Student: The target is the archaeal Sigma 54 modulation protein / S30EA ribosomal protein: MEKTEQIQLKGIELLDEKEKKIADKLFDEYYTKIKRKIKNLTSLRIHIKEYNKEGKRKKYSINAETVSSGKIFKANSSDWNFAATIHDVFNKILTQAEHAYHTSDQH

The starting antibody Fv, numbered sequentially along each chain, is: VH: EVQLVESGGGLVQPGGSLRLSCAASGFTISKKKIHWVRQAPGKGLEWVARINPDEGITRYADSVKGRFTISADTSKNTAYLQMNSLRAEDTAVYYCARAKYGLLLLVESLDYWGQGTLVTVSS VL: DIQMTQSPSSLSASVGDRVTITCRASQDLIRYGILWLAWYQQKPGKAPKLLIYWASSLESGVPSRFSGSGSGTDFTLTISSLQPEDFATYYCQQTLKPPLTFGQGTKVEIK

This is the structural model for those sequences.
């Protein structure tokens, strides 16, 4: 199954060309890390939101969810920096997965 | 500076074989999906095949499935279309083209095309 | 497979005319809030050139007289004021899922 068949994106149309390039690169890099850490991944759902304040720069919010056999990991992050928001939300997912699998291996 | 150059077209008899090459420069094909699109003389565009070289995943039009094989050699930055059991209806100009984004965001829109190479299948 | 039907097959127009070409998909092309449709221009003896992706996003370097719109299954390419270099054949393509089918083309000719 192609990685793009496992990934569900919402809000990607809100991004400008620079943000699309950042997302294309970083989502691919984190998908690789997630695929290694989370066995039998069924889906990765990513929902991007933008918030504009009057006369202010954009603030980003990203929700991420991984579904696998019997396990779901969810995270949210918000930041004024798009790349930082991506790094934070996926590192939260990876941390949850590491904790879950490390604990289950302790026999 | 992005460039795609097709080669390997020519005249071939029905039932014959031909291998097309698509040499890429100005970008790395392992980071992009590569497509073949053909156009029969006086006709419209027909999508033929796609390869995702990063994953090694291929897709084909039903009209060529089982007869054509798309492949890539990332060390040569080149994609190929192996065409077997050729038929008269395979006569066309064959273009290679790349998808606009290639890692995860699939804009399968084809932003750069080669010049095309003519394949003629005739007795 | 998703069939793409263009209308008209050909048209004759003068420089300065507003030209509208339509494209209908046999299935809804919405995914992720995006319309997965592209438009191409092709001149005789040349490779196609991408004009519009995601139904309405203008490709870099394409003149602003080109615009795209659509909903679900029905799509429109508009040239607001036809220029001499716009006499060509235009194709829509669904970019949602393989096979990535094209419409049959619309030839725009000088009147």
């Amino acid at each position: 199954m192609e990685k793009t068949e496992q990934i569900q994106l919402k809000g990607i149309e809100l991004l400008d060309e620079k943000e699309k390039k950042i997302a294309d690169k970083l989502f691919d890099e984190y998908y690789t890390k997630i695929k290694r850490k989370i066995k039998n991944l069924t889906s990765l759902r990513i929902h991007i939101k933008e918030y504009n304040k009057e006369g202010k720069r954009k603030k980003y919010s990203i929700n991420a969810e991984t579904v696998s056999s019997g396990k779901i990991f969810k995270a949210n992050s918000s930041d004024w920096n798009f790349a930082a928001t991506i790094h934070d939300v996926f590192n939260k997912i990876l941390t949850q997965a590491e904790h879950a699998y490390h604990t289950s291996d302790q026999h | 500076e992005v460039q795609l150059v097709e080669s390997g077209g020519g005249l071939v008899q029905p039932g014959g074989s031909l291998r097309l090459s698509c040499a890429a420069s100005g970008f790395t094909i392992s980071k992009k999906k590569i497509h073949w699109v053909r156009q029969a003389p006086g006709k419209g565009l027909e999508w033929v095949a796609r390869i995702n070289p990063d994953e090694g995943i291929t897709r084909y039009a039903d009209s060529v499935k089982g007869r054509f094989t798309i492949s890539a050699d990332t060390s040569k930055n080149t994609a190929y279309l192996q065409m077997n059991s050729l038929r008269a209806e395979d006569t066309a100009v064959y273009y290679c083209a790349r998808a606009k984004y290639g890692l995860l965001l699939l804009v399968e829109s084809l932003d750069y095309w080669g010049q095309g190479t003519l394949v003629t299948v005739s007795s | 497979d998703i069939q793409m039907t263009q209308s008209p097959s050909s048209l004759s127009a003068s420089v300065g005319d507003r030209v509208t070409i339509t494209c209908r998909a046999s299935q809804d092309l919405i995914r992720y809030g995006i319309l997965w449709l592209a438009w191409y221009q092709q001149k005789p003896g040349k490779a196609p050139k991408l004009l519009i992706y995601w139904a309405s996003s203008l490709e870099s370097g394409v003149p602003s007289r080109f615009s795209g719109s659509g909903s679900g299954t029905d799509f429109t390419l508009t040239i607001s004021s036809l220029q001499p270099e716009d006499f060509a054949t235009y194709y829509c393509q669904q970019t949602l899922k393989p096979p990535l089918t094209f419409g049959q083309g619309t030839k725009v000719e000088i009147k």

Tutor: All structures and binding effects here come from computation, not measurement.

Student: True or false: asparagine in place of H:Asp54, isoleucine in place of H:Gly102 and proline in place of L:Gly33 would cost binding.

Tutor: True, predicted binding drops. H:Asp54 in CDR-H2 had a salt bridge to target Lys3, while both glycines only grazed the target. The variant has no reliable pose to explain the loss, so the starting design remains our reference.

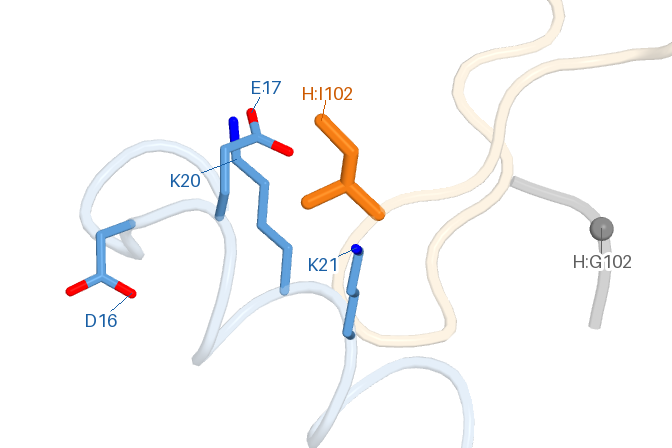
Isoleucine in place of H:Gly102, overlaid on the earlier pose near target Asp16, Glu17, Lys20 and Lys21, with the old residue gray, the new orange and the target blue. The close-ups each come from a single predicted structure, whose polar contacts are dashed; the description keeps to bonds found in a majority of the models.

Student: Are alanine in place of H:Gly102 and asparagine in place of L:Tyr32 an improvement or a regression?

Tutor: A predicted improvement, making this the reference. In CDR-H3, the H:Ala102 backbone gains a hydrogen bond to target Asp24. In CDR-L1, L:Asn32 loses the tyrosine's bond to target Ile7's backbone but still rests against Gln8 and Leu9. Neither substitution can take sole credit.

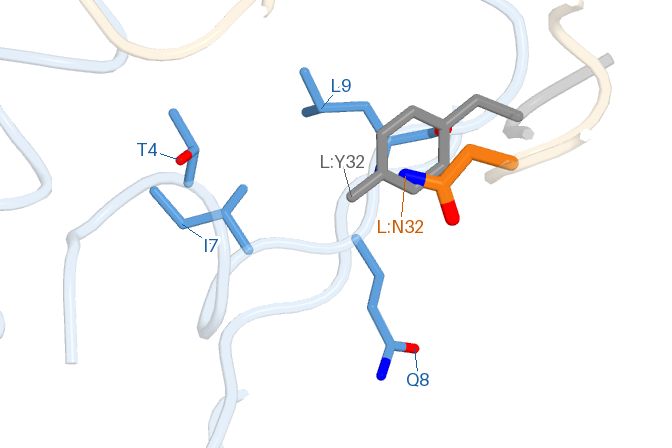
Asparagine in place of L:Tyr32, with target Ile7, Gln8 and Leu9.

Student: Is binding worse with glycine in place of H:Ala102 and glutamate in place of L:Lys97?

Tutor: Yes, it is predicted to be worse. Glycine keeps the backbone bond to target Asp24, but neighboring H:Leu103 loses its own. Neither residue at L:97 in CDR-L3 contacts the target steadily, so the cause is unclear.

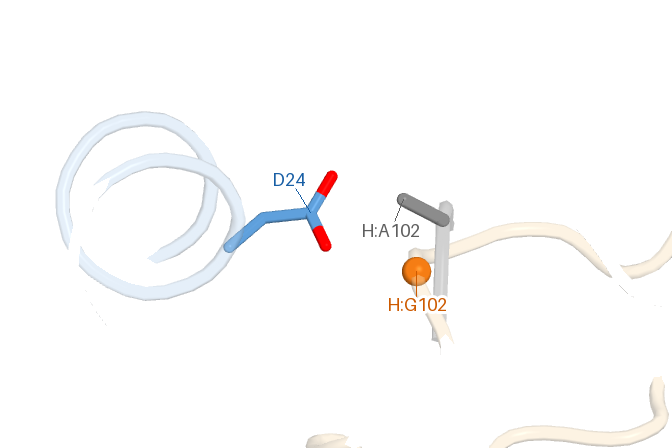
Glycine in place of H:Ala102, with target Asp24.

Student: How do glycine in place of H:Ala102, serine in place of H:Leu105 and isoleucine in place of H:Ser109 alter the interaction?

Tutor: They enhance it in the prediction, and all three enter the reference. H:Gly102 keeps its backbone bond, and H:109 makes no lasting contact either way. Serine gives up the leucine's packing on target Ile12, Lys20 and Asp24, but H:Leu104 now meets Leu9 and Asp24, and H:Asn52 bonds to Glu2. Perhaps the loop settles better overall.

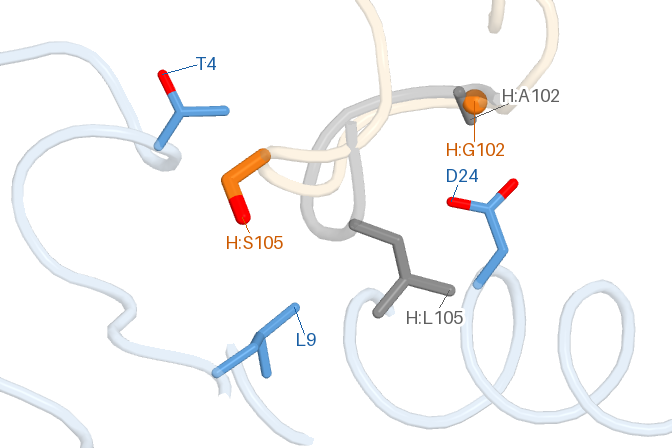
Serine in place of H:Leu105 and glycine in place of H:Ala102, with target Thr4, Leu9 and Asp24.

Student: With arginine in place of H:Lys100, leucine in place of L:Ile34 and alanine in place of L:Tyr53, is the complex more or less stable?

Tutor: Much less stable, as modelled. Arginine preserves the salt bridge to target Glu17, and leucine packs against Glu13. Alanine cannot make the framework tyrosine's hydrogen bond to Lys20, and adjacent L:Trp54 loses Ile12 and Glu13. Weakening that aromatic pair may be the cost, though no substitution is isolated.

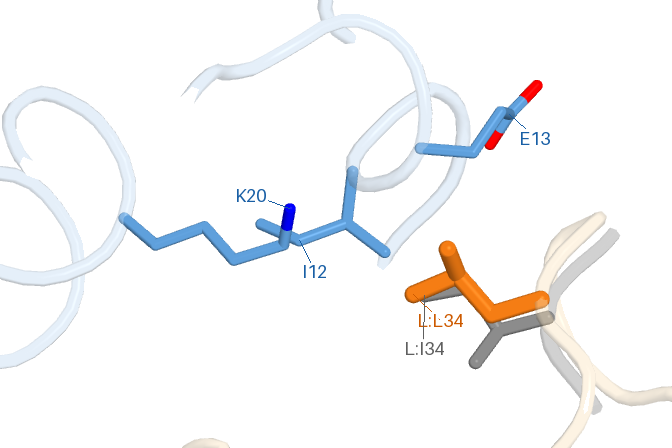
Leucine in place of L:Ile34, with target Ile12, Glu13 and Lys20.

Student: Sort tyrosine in place of H:Leu104 with phenylalanine in place of H:Leu106: stronger, weaker or no change?

Tutor: Far weaker, by prediction. H:Leu104 lay against target Leu9, Ala23, Asp24 and Phe27, while H:Leu106 brushed Leu9. The rings may be too bulky for this largely hydrophobic patch, but no dependable pose emerges to show it.

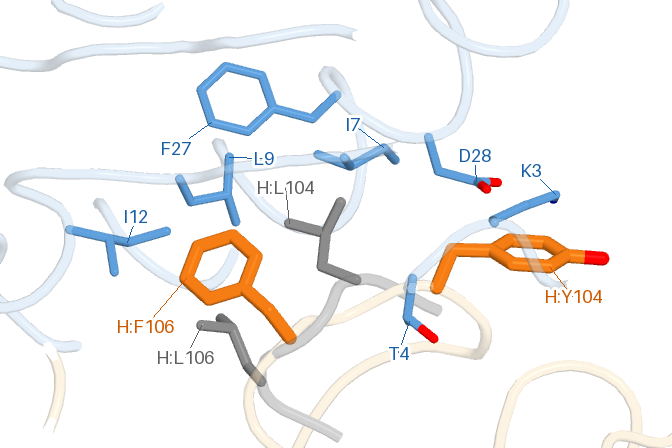
Tyrosine in place of H:Leu104 and phenylalanine in place of H:Leu106, overlaid on the earlier pose near target Ile7, Leu9, Ile12 and Phe27.

Student: True or false: tyrosine in place of H:Lys32 and arginine in place of H:Tyr101 would cost binding.

Tutor: False; predicted binding is about the same, and the reference stays. H:32 in CDR-H1 has no steady contact either way. H:Tyr101 bonded to target Glu17 and packed on Lys20; in a shifted pose, arginine instead pairs with Asp28 and bonds to Thr32. New backbone bonds to Asp24 may help offset the losses, which include H:Asp54's bridge to Lys3.

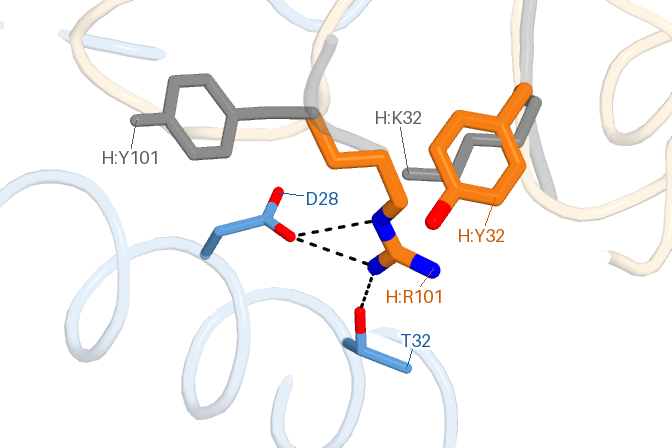
Arginine in place of H:Tyr101 and tyrosine in place of H:Lys32, with target Asp28 and Thr32.

Student: Are valine in place of H:Tyr101 and tyrosine in place of H:Leu103 an improvement or a regression?

Tutor: A large predicted regression. Valine cannot hydrogen-bond to target Glu17 and only skims Asp24. H:Tyr103 packs against Ile7 and Phe27, where leucine met Asp28, which apparently does not compensate.

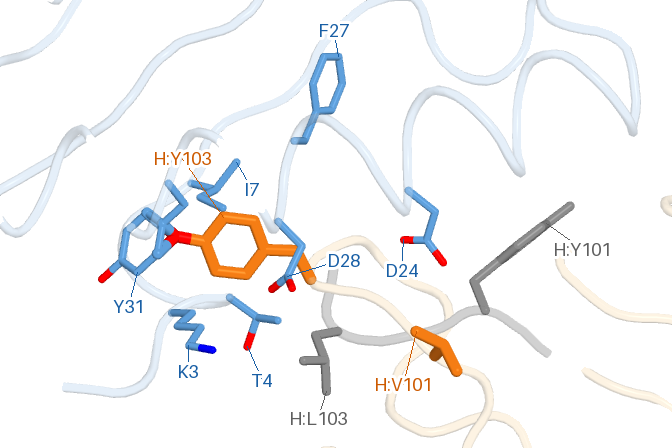
Tyrosine in place of H:Leu103 and valine in place of H:Tyr101, with target Ile7, Asp24, Phe27 and Asp28.

Student: Is binding worse with phenylalanine in place of H:Gly102?

Tutor: No, it is predicted to be better, and this becomes the reference. The backbone bond to target Asp24 persists, and the ring adds packing against Asp28. That extra surface plausibly outweighs H:Leu104 losing Leu9 and Phe27.

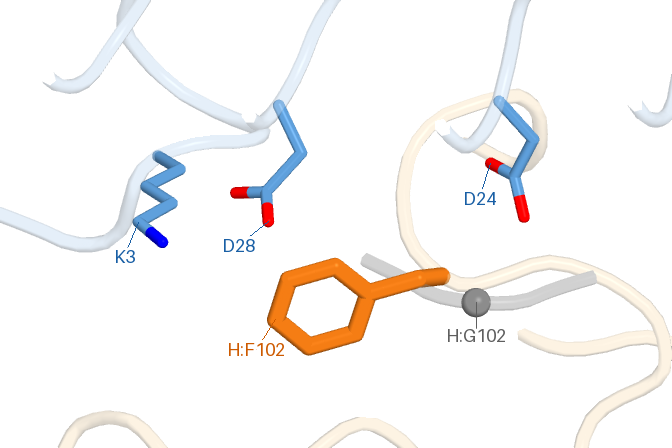
Phenylalanine in place of H:Gly102, with target Lys3, Asp24 and Asp28.

Student: How do arginine in place of H:Lys33, valine in place of H:Glu55 and glycine in place of H:Phe102 alter the interaction?

Tutor: They greatly diminish it in the prediction. H:Lys33 paired with target Glu2. H:Glu55, despite its like charge, packed against Glu2 and bonded to Lys3's backbone. The ring against Asp28 also goes, but with no trustworthy pose the effects cannot be separated.

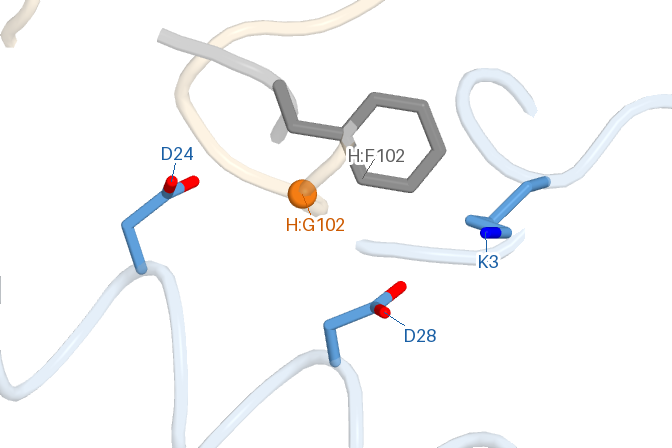
Glycine in place of H:Phe102, with target Lys3, Asp24 and Asp28.

Student: With arginine in place of H:Tyr101 and asparagine in place of H:Val107, is the complex more or less stable?

Tutor: Much less stable, as computed. Arginine trades the Glu17 bond for a salt bridge to target Asp28, near the like-charged Lys3, while H:Lys31 loses its own bridge to Asp28. H:107 makes no steady contact before or after.

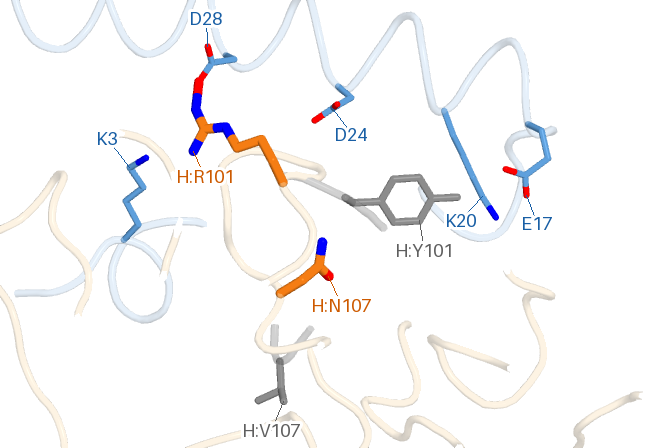
Arginine in place of H:Tyr101 and asparagine in place of H:Val107, with target Lys3, Glu17 and Asp28.

Student: Sort arginine in place of H:Tyr101 alone: stronger, weaker or no change?

Tutor: Far weaker, by prediction. It bridges to target Asp24 and Asp28, but the tyrosine's Glu17 bond goes, along with H:Lys100's bridge there and H:Phe102's hold on both aspartates. Arginine broke even alongside H:Gly102 and H:Tyr32, so its cost seems to depend on its neighbors.

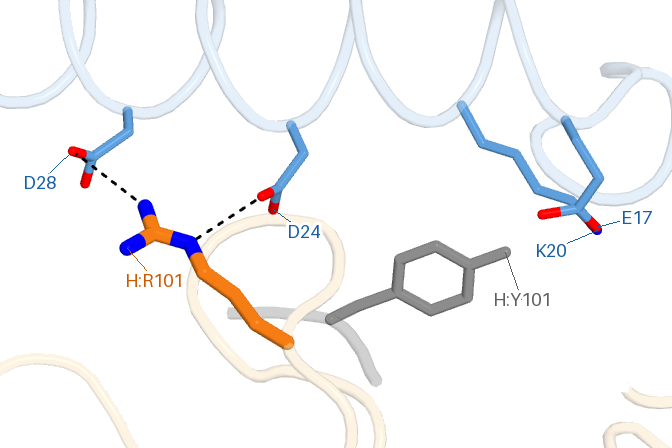
Arginine in place of H:Tyr101, with target Glu17, Lys20, Asp24 and Asp28.

Student: True or false: methionine in place of H:Tyr101 would cost binding.

Tutor: True, and the predicted loss is large. Methionine hardly reaches target Asp24, and loses both the Glu17 bond and the Lys20 packing. A hydrophobic chain seems a poor stand-in for a ring carrying a hydroxyl.

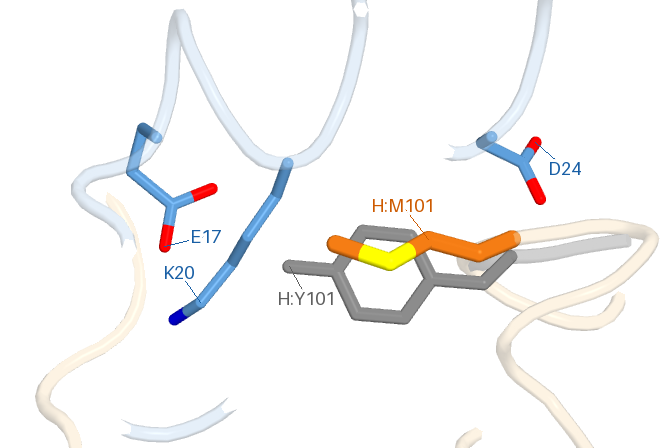
Methionine in place of H:Tyr101, with target Glu17, Lys20 and Asp24.

Student: Is arginine in place of H:Lys33 alone an improvement or a regression?

Tutor: A predicted regression. The salt bridge to target Glu2 gives way to glancing contact with Glu2 and Thr4. The charge is unchanged, so side-chain shape probably matters here.

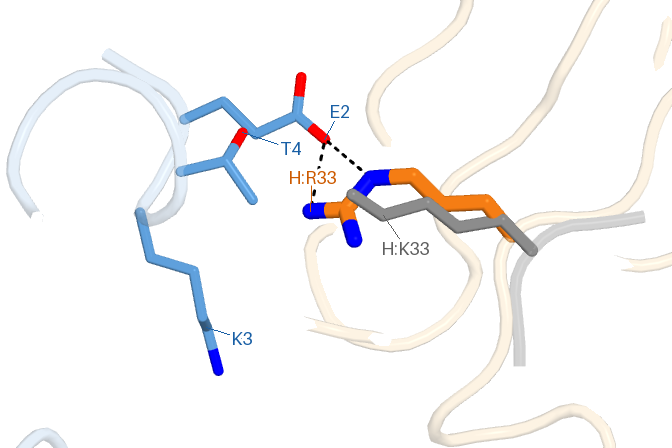
Arginine in place of H:Lys33, with target Glu2, Lys3 and Thr4.

Student: Is binding worse with glycine in place of H:Phe102 and glycine in place of L:Trp36?

Tutor: Yes, far worse in the prediction. The pose shifts, and H:Gly102 only grazes target Asp24 and Asp28. L:Trp36 had no steady target contact, but since an earlier reference tolerated H:Gly102, the tryptophan may support the binding loops.

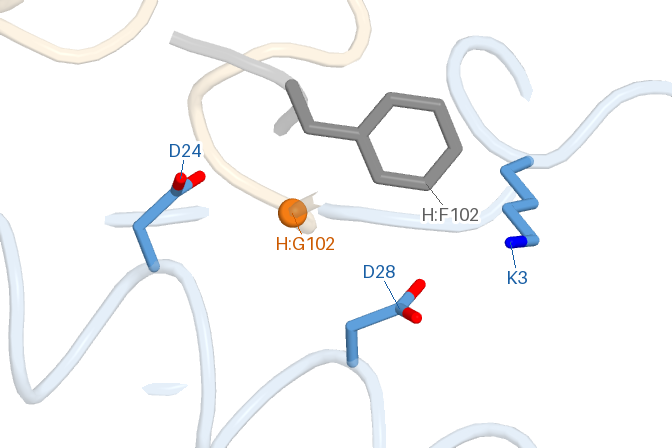
Glycine in place of H:Phe102, with target Lys3, Asp24 and Asp28.

Student: Which design is best overall?

Tutor: The one carrying H:Phe102, H:Ser105, H:Ile109 and L:Asn32, predicted to bind far better than the start: VH: EVQLVESGGGLVQPGGSLRLSCAASGFTISKKKIHWVRQAPGKGLEWVARINPDEGITRYADSVKGRFTISADTSKNTAYLQMNSLRAEDTAVYYCARAKYFLLSLVEILDYWGQGTLVTVSS VL: DIQMTQSPSSLSASVGDRVTITCRASQDLIRNGILWLAWYQQKPGKAPKLLIYWASSLESGVPSRFSGSGSGTDFTLTISSLQPEDFATYYCQQTLKPPLTFGQGTKVEIK

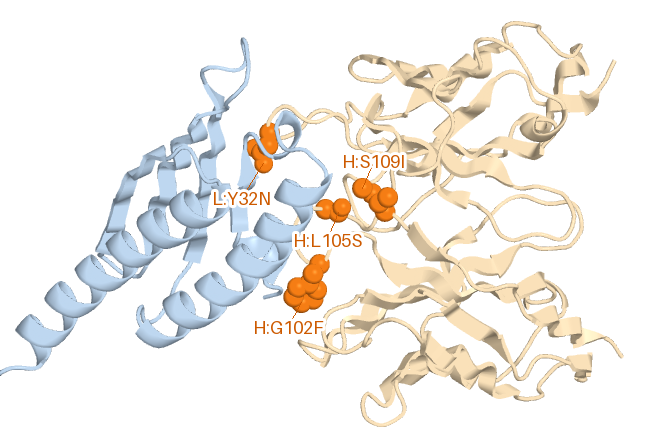
The final complex, with the target pale blue, the binder pale orange and side chains that differ from the start as orange spheres.

Student: What does this target want from a binder?

Tutor: The predictions favor positive charges around target Glu2, supplied by H:Lys33, H:Arg50 and H:Arg59, with H:Asp54 facing Lys3. At Glu17 and Lys20, they favor H:Lys100's charge and aromatics that can hydrogen-bond, H:Tyr101 and L:Tyr53. CDR-H3 offers backbone bonds to Asp24, a ring at H:102 against Asp28, and leucines at H:103 and H:104 covering Ile7, Phe27 and Ile12. L:Ile34 and L:Trp54 pack on Ile12 and Glu13.

They argue against arginine at H:33 and against replacing H:Tyr101, even to gain salt bridges. Aromatics at H:103, H:104 and H:106, and trimming L:Tyr53 or L:Trp36, also look unfavorable, though that evidence comes only from combined substitutions.